# Reading an antibody interface with a nucleotidyltransferase domain protein

The target was a polymerase beta nucleotidyltransferase domain-containing protein: MNTTKHSLKLSQKEAVVKKISSYLHGECDEITAAYLFGSFVTEDSFADIDLGIITNVEPESSLNYELNLESKLERVIKYPMDIRIINRAPLSFCQSVIRNGRIVVDRDPNMRADFEGLILKKYFDFAPFHRRYLQEVINAPI

The starting antibody Fv was: VH: QVQLQQSGPELVRPGVSVKISCKGSGYTFTNSNTHWVKQSHAESLEWIGVIDSRTGWTNYNQKFKDKATMTVDISSSTAYLELARLTSEDSAIYYCARKLKLPDALAYWGQGTLVTVSS VL: DIVMTQTPKFLLVSAGDKVTITCKASQSIGNLLTWYQQKPGQSPKLLIYYASKRYTGVPDRFTGSGYGTDFTFTISTVQAEDLAVYFCQQNLELPRTFGGGTKVEIK

In silico complex, binder last:
Amino acid sequence: MNTTKHSLKLSQKEAVVKKISSYLHGECDEITAAYLFGSFVTEDSFADIDLGIITNVEPESSLNYELNLESKLERVIKYPMDIRIINRAPLSFCQSVIRNGRIVVDRDPNMRADFEGLILKKYFDFAPFHRRYLQEVINAPI
Amino acid sequence: QVQLQQSGPELVRPGVSVKISCKGSGYTFTNSNTHWVKQSHAESLEWIGVIDSRTGWTNYNQKFKDKATMTVDISSSTAYLELARLTSEDSAIYYCARKLKLPDALAYWGQGTLVTVSS
Amino acid sequence: DIVMTQTPKFLLVSAGDKVTITCKASQSIGNLLTWYQQKPGQSPKLLIYYASKRYTGVPDRFTGSGYGTDFTFTISTVQAEDLAVYFCQQNLELPRTFGGGTKVEIK
């Protein structure tokens, strides 16, 4: 677990975002969409930078792919990364990424819109005991 | 399979521009980036840049930023490299290339386009 | 930019000899190092990626090793058809950078 916290000004965060976006566009043809999320996006300090990705190929091992990409990006941007393929991740995780995420790669906007729509529809259909929470989510900015 | 077919040799005068084409086949053009590489002599390879065919995003080697312009035409599955204000130092073979999706290496290369700038 | 220093620049060898080529990166690139072969009049061909993994169809006599900044490429028993220029390339970041090349000739 990474216990080191980082704090960056907005302009410094934007420079990091540009580096991540540039790396993914230049190096990762297989990434169709990518979202930054978590404390890097939502808070003043962060321990690592969370990235959710949609790929157009199935790697032999999602874990090995994720760890290899984390290693490559960390060397370039100099901050710890936590990267997760979301093609078939758990529904609640995908919904969290979509709700709180910032798009940094969008190679197929129609596919991304379809993905987001399907996740949101499924999330609300499979969460009956959280009706009050769902009402709060619907009324909050995305 | 994957094939990259480049336009033919160019013999040009100093000061003019040239536009090299790279037509891809055997893959979905919008699913892959195109890289450009210059070879001035047998022992000199230089990376010029990369263009994302889907978004038009580009990254240029700073050395070539004022020399090279990369574009794509999705409808014809063709990437282009335009070289401006040519000098004798621009005489070289120019390659287009594409990487493996997994793993990360330039596995597919065009045949090369020889550009000769006459003095 | 990451500078790739490749040595030697030239090798004249006999068929059956062992060829060793060294590539040094100006900063750590982990295992993100690629080796290419370019025969006369041809485009570069991918031989090895991730420092040590052979691309499909590449004969066993071609091997690579290294991690961090120091990398080695070896042809265990060189054959006449191996006459080429060999290049290393770092795959960590843009701009991509190549070594200066090693010309291998067979006497």

The site comprised a largely acidic stretch from Ser22 to Glu30, a loop bearing Asn56, Val57 and Pro59, a helical face from Tyr65 to Val76, and the loop pair Arg107 and Asp108. Target residues have no prefix, while H: and L: mark the binder's heavy and light chains, each numbered sequentially. Structures and outcomes alike were computed, and none was confirmed by experiment.

## Mutant 1

This mutant had lysine in place of H:Asn31, a CDR-H1 residue that grazed Asp29 and Asn56. It ranked far worse than the starting design. No reliable pose emerged, and the faint original contacts did not explain the drop.

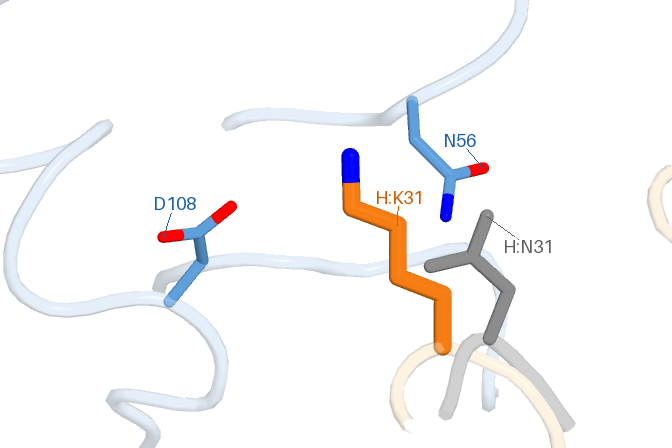
Lysine (orange) in place of H:Asn31 (gray), with target Asn56 and Asp108 in blue. Here and below, any dashes link polar atoms that lie close in one sampled model; the discussion ignores those that don't recur across predictions.

## Mutant 2

Lysine went in place of H:Arg54, which lay against Arg107 from CDR-H2. The mutation was predicted to weaken binding. The pose was uncertain, but arginine's flat guanidinium group may have offered stacking that lysine could not.

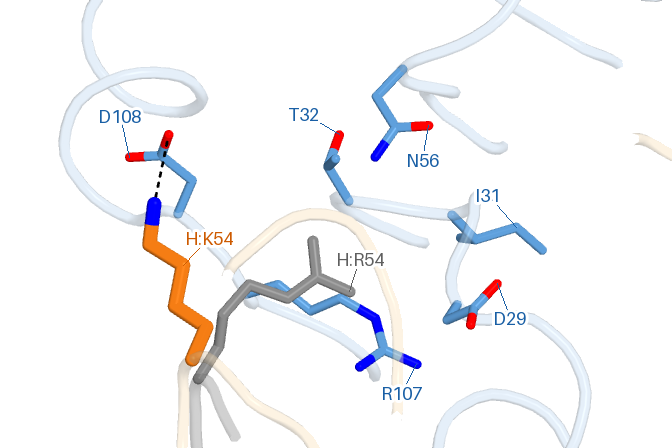
Lysine in place of H:Arg54, with target residues including Asp29, Arg107 and Asp108.

## Mutant 3

Next came glutamate in place of L:Asn91, a CDR-L3 residue just within reach of Glu27. The ranking was essentially unchanged, and the starting design remained the current lead. Glutamate also only brushed Glu27, perhaps too distantly for repulsion to matter.

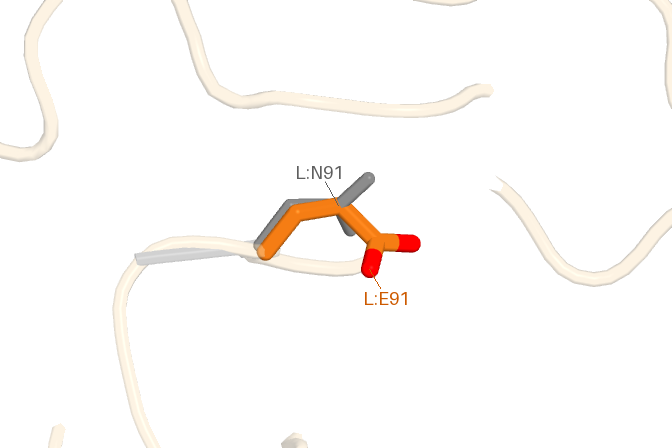
Glutamate in place of L:Asn91, with no target residue near enough to draw.

## Mutant 4

Threonine in place of H:Asp52 was paired with proline in place of L:Tyr50. The CDR-H2 aspartate had packed and salt-bridged with Arg107, and the CDR-L2 tyrosine had hydrogen-bonded to Asn68. The pair was predicted to bind much worse. It gave no dependable pose, and losing either polar contact could have been responsible.

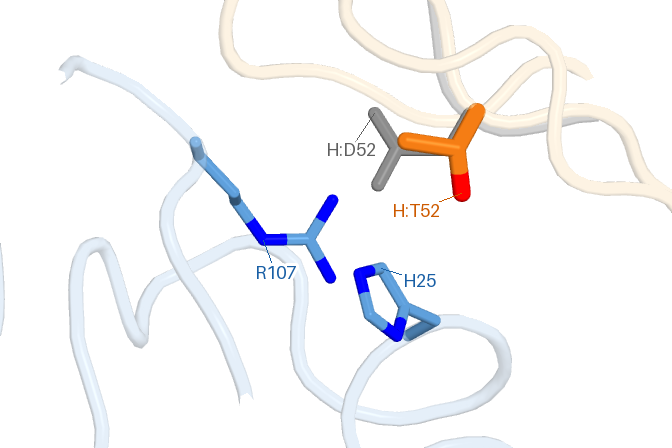
Threonine in place of H:Asp52, with target His25 and Arg107.

## Mutant 5

This one combined leucine in place of H:Val50, valine in place of L:Ile29 and histidine in place of L:Asn91. The originals lightly touched Gly26, Arg75 and Glu27, respectively. It ranked worse than the current lead and could not be placed with confidence, leaving the cause open.

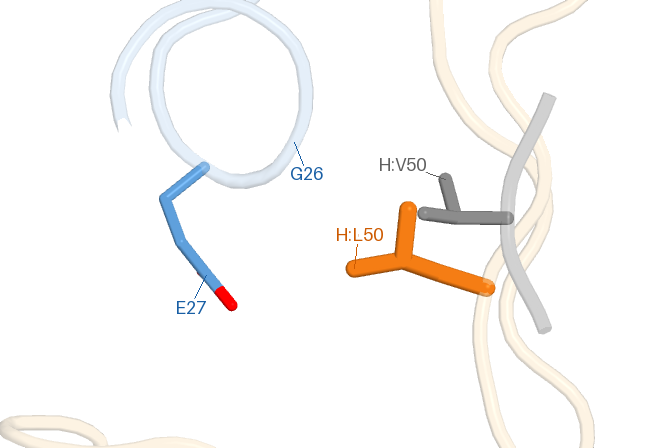
Leucine in place of H:Val50, with target Gly26 and Glu27.

## Mutant 6

In CDR-L3, glutamine went in place of L:Leu92, which rested on Arg75 and Val76. This was predicted to strengthen binding, and the mutant became the current lead.

L:Gln92 still packed against Arg75, but also hydrogen-bonded to it and to the Lys72 backbone, while its own backbone bonded to Tyr23. Nearby, L:Leu94 gained contacts with Gly26 and Glu27, although H:Lys99 lost its packing on Glu27 and H:Leu102 left Pro59. An amide probably suited this helix because it could satisfy polar groups that leucine merely covered.

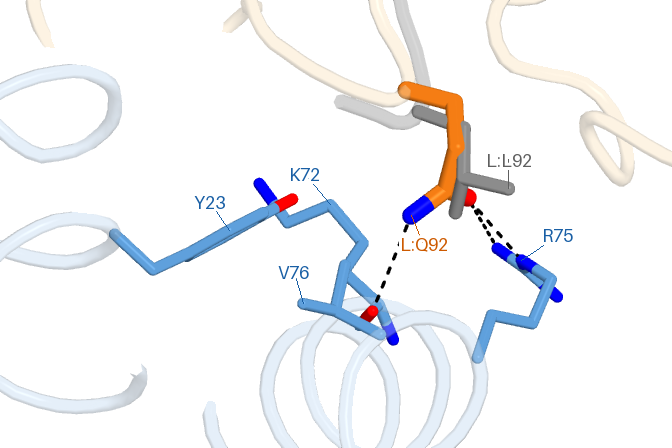
Glutamine in place of L:Leu92, with target Tyr23, Lys72, Arg75 and Val76.

## Mutant 7

Glutamine was tried in place of L:Asn91, still at the fringe of Glu27. Predicted binding stayed about the same, and the mutation was not kept. The longer amide made the same marginal contact.

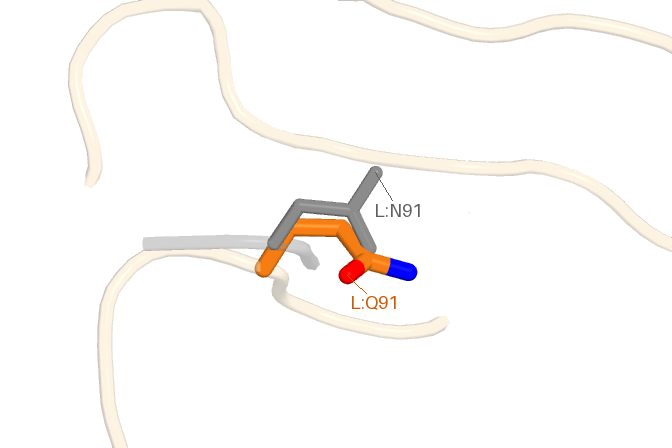
Glutamine in place of L:Asn91, with no target residue in drawing range.

## Mutant 8

Here glutamate stood in place of H:Asp52, the salt-bridge partner of Arg107. It was expected to reduce affinity sharply, and no trustworthy pose resulted. Since the charge was preserved, the position probably depended on aspartate's shorter reach as well.

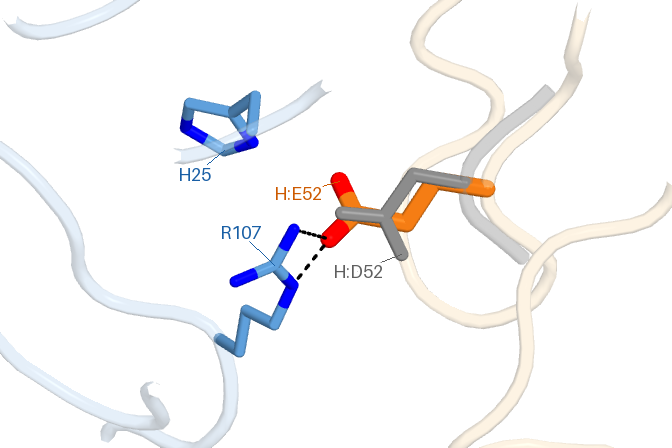
Glutamate in place of H:Asp52, with target His25 and Arg107.

## Mutant 9

CDR-L3 received serine in place of L:Asn91 and glutamine in place of L:Leu94. The asparagine had skimmed Glu27; the leucine had packed against Gly26 and Glu27, bonding to the latter through its backbone. The mutant ranked better, and both mutations were carried forward.

L:Gln94 kept the packing and hydrogen-bonded to Glu27 and the Gly26 backbone, whereas L:Ser91 only grazed Tyr23 and Glu27. H:Lys99 traded its bond to the Glu27 backbone for a salt bridge with Asp29, H:Leu102 regained Pro59, and H:Asn33 lost a hydrogen bond to Asp29. The glutamine's bonds offered a plausible explanation, but neither mutation was tested alone.

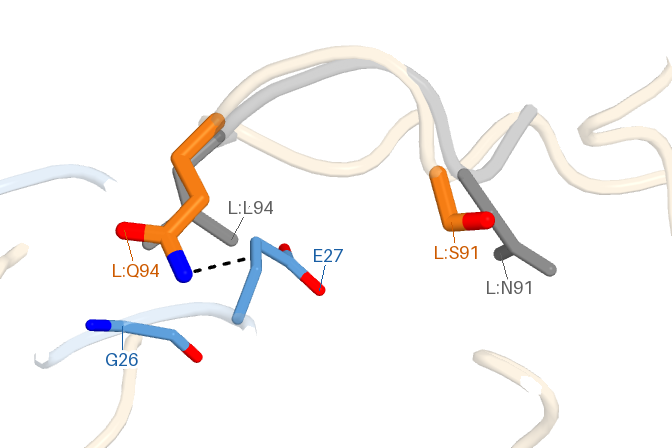
Glutamine in place of L:Leu94 and serine in place of L:Asn91, with target Gly26 and Glu27.

## Mutant 10

This mutant carried threonine in place of H:Ser32, proline in place of H:Ala105 and aspartate in place of L:Leu32. The serine had brushed Asp29, the alanine had no lasting target contact, and the CDR-L1 leucine had leaned on Lys72. Predicted to bind better, the combination became the current lead.

L:Asp32 retained the packing and formed salt bridges with Lys72 and Arg75, while the heavy-chain replacements added no contacts. Charge pairing with this basic patch may have helped, as might proline's stiffening of CDR-H3; their shares could not be separated.

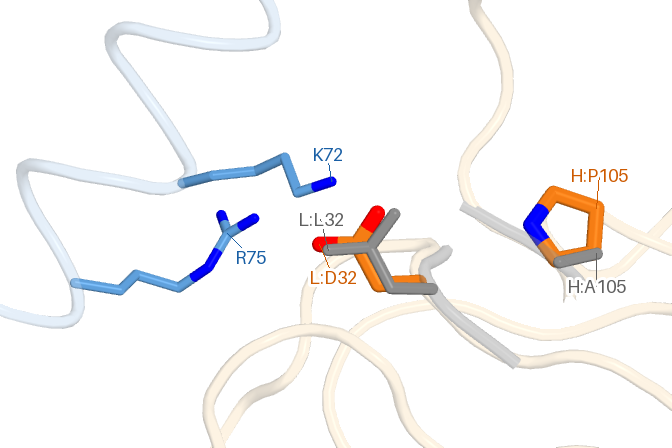
Aspartate in place of L:Leu32 and proline in place of H:Ala105, with target Lys72 and Arg75.

## Mutant 11

CDR-L1 took glutamate in place of L:Gly30, serine in place of L:Asn31 and glutamate in place of L:Asp32. The glycine had grazed Arg75, the asparagine had grazed Asn68, and the aspartate had bridged Lys72 and Arg75. Together, the mutations were predicted to impair binding severely.

L:Glu32 held Lys72 but not Arg75, L:Glu30 scarcely reached Ser71, and L:Ser31 made no stable contact. L:Gln92 also lost its bond to the Lys72 backbone. The longer acid may have disturbed this network, though its mutated neighbours could have done so too.

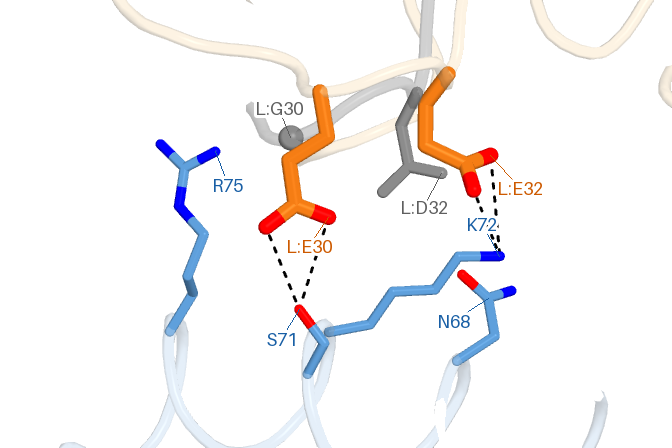
Glutamates in place of L:Asp32 and L:Gly30, with target Asn68, Ser71, Lys72 and Arg75.

## Mutant 12

Lysine went in place of L:Arg96, which formed a salt bridge from CDR-L3 to Glu27. The result ranked worse than the current lead. The bridge survived, but heavy-chain contacts with Gly26, Asp29 and Val57 were lost as others formed with Asp29 and Arg107. Arginine's broader head may have held the Fv in a more favorable orientation.

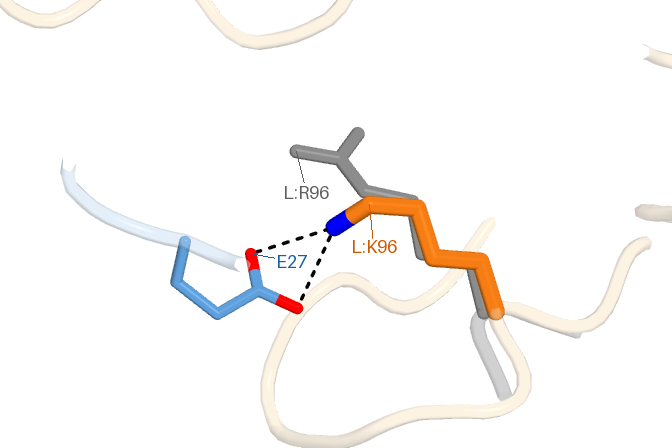
Lysine in place of L:Arg96, with target Glu27.

## Mutant 13

Histidines in place of H:Asn31 and H:Lys101 accompanied glutamate in place of L:Ser28. The lysine had packed against Val57, while the asparagine had skirted Asp29 and Asn56, and the serine Arg75. Expected affinity hardly moved, so the current lead stayed.

H:His31 settled against Asn56, H:His101 lost Val57, L:Glu28 stayed peripheral, and H:Asp52 gained packing with Arg107. Gains and losses may have cancelled.

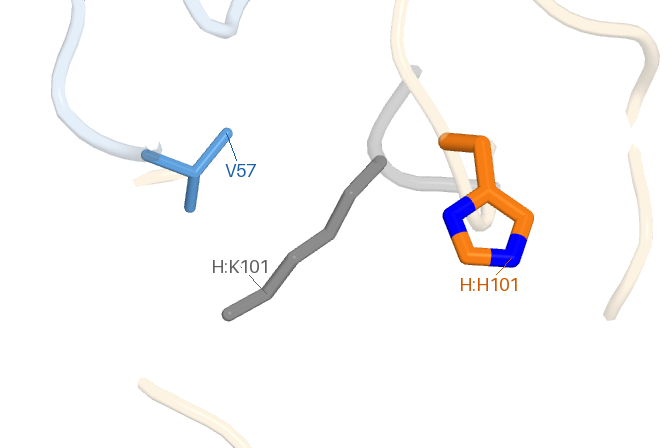
Histidine in place of H:Lys101, with target Val57.

## Mutant 14

The mutations were alanine in place of H:Asn31, tyrosine in place of H:Leu102 and arginine in place of L:Gln92. The asparagine had bordered Asp29 and Asn56; the leucine had covered Glu30, Val57, Pro59 and Tyr65; and the glutamine had bonded to Tyr23, Lys72 and Arg75. This mutant was predicted to bind far worse.

H:Ala31 grazed Asp29, and H:Tyr102 kept leucine's partners. L:Arg92 exchanged glutamine's bonds for one to Ser71 and lay against Lys72, close to Arg75. Meanwhile L:Asp32 lost its Arg75 bridge and Lys72 packing. Crowding of positive charges was a plausible cause, though it was not isolated.

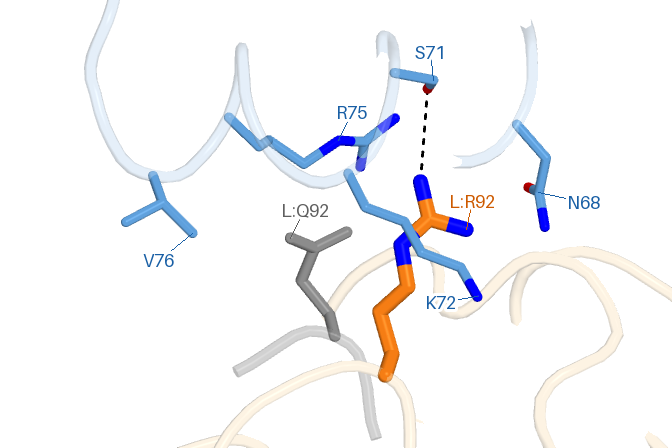
Arginine in place of L:Gln92, with target residues including Ser71, Lys72 and Arg75.

## Mutant 15

In CDR-H3, proline went in place of H:Asp104, which formed a salt bridge with Lys72 but also sat near the like-charged Glu27. The mutation was expected to enhance affinity and joined the current lead.

Proline made only glancing contact with Lys72. Relief of the repulsion from Glu27 probably outweighed the lost bridge, especially as L:Asp32 already paired with Lys72. A more rigid loop may also have contributed.

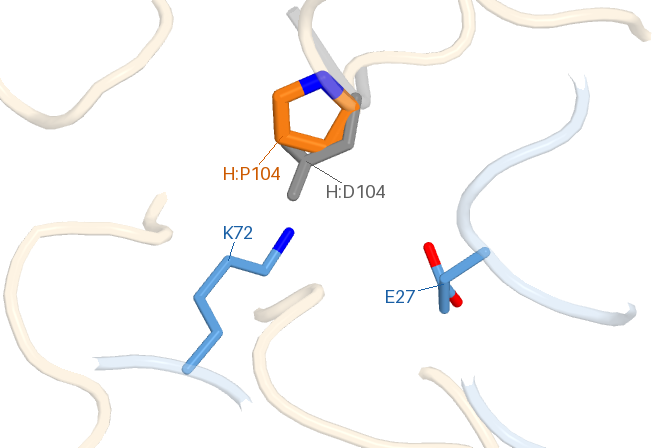
Proline in place of H:Asp104, with target Glu27 and Lys72.

## Mutant 16

Histidine was put in place of H:Asn33 in CDR-H1. The asparagine had hydrogen-bonded to the backbones of His25 and Gly26, and held Asp29 through packing and its own backbone. The mutant ranked worse and was not kept. Histidine reached Arg107 and retained His25 and Asp29 but lost the Gly26 bond, suggesting that the compact amide fitted this backbone better.

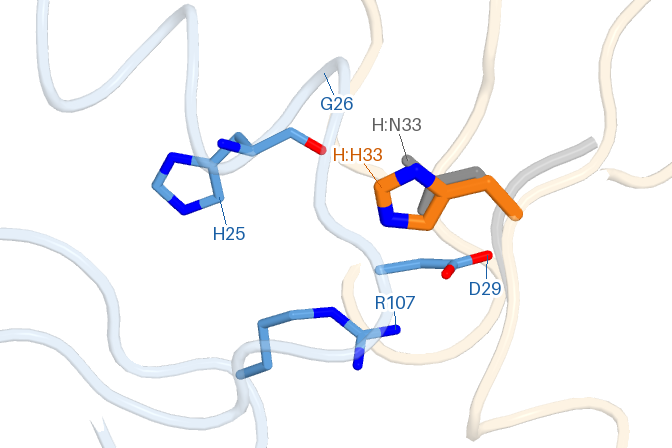
Histidine in place of H:Asn33, with target His25, Gly26, Asp29 and Arg107.

## What the target wants from a binder

Mutant 15 was the overall best and ranked far better than the start. It carried H:Thr32, H:Pro104, H:Pro105, L:Asp32, L:Ser91, L:Gln92 and L:Gln94, and its interface was predicted with confidence.

Its sequence was: VH: QVQLQQSGPELVRPGVSVKISCKGSGYTFTNTNTHWVKQSHAESLEWIGVIDSRTGWTNYNQKFKDKATMTVDISSSTAYLELARLTSEDSAIYYCARKLKLPPPLAYWGQGTLVTVSS VL: DIVMTQTPKFLLVSAGDKVTITCKASQSIGNDLTWYQQKPGQSPKLLIYYASKRYTGVPDRFTGSGYGTDFTFTISTVQAEDLAVYFCQQSQEQPRTFGGGTKVEIK

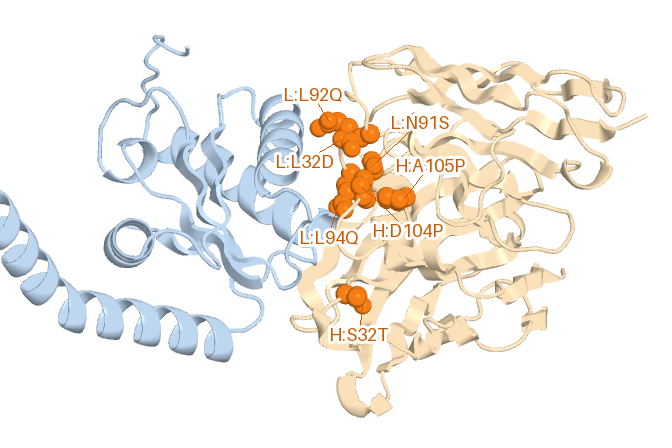
The whole final complex, with the target pale blue, the binder pale orange and the changed side chains as orange spheres.

On the light chain, the predictions favored polar replacements for the interface leucines. The clearest case was L:Gln92 against the Lys72–Arg75 helix. L:Asp32, whose final bridge was to Lys72 alone, and L:Gln94, beside Gly26 and Glu27, were supported only in combinations. Arginine was preferred over lysine at L:96, while L:91 tolerated several polar residues.

On the heavy chain, they favored a small amide at H:33, a short acid at H:52 facing Arg107, arginine at H:54 beside Arg107 and Asp108, and proline over aspartate at H:104. In the final model, H:Lys99 paired with Asp29 and Glu30, H:Lys101 rested on Val57, and H:Leu102 covered the Val57, Pro59 and Tyr65 patch.

The predictions argued against lysine at H:31, an acid crowding Glu27 and, less certainly, positive charge beside Arg75. They also disfavored seemingly conservative swaps at H:Asp52, H:Arg54 and L:Arg96, where keeping the charge was not enough and side-chain shape appeared to matter.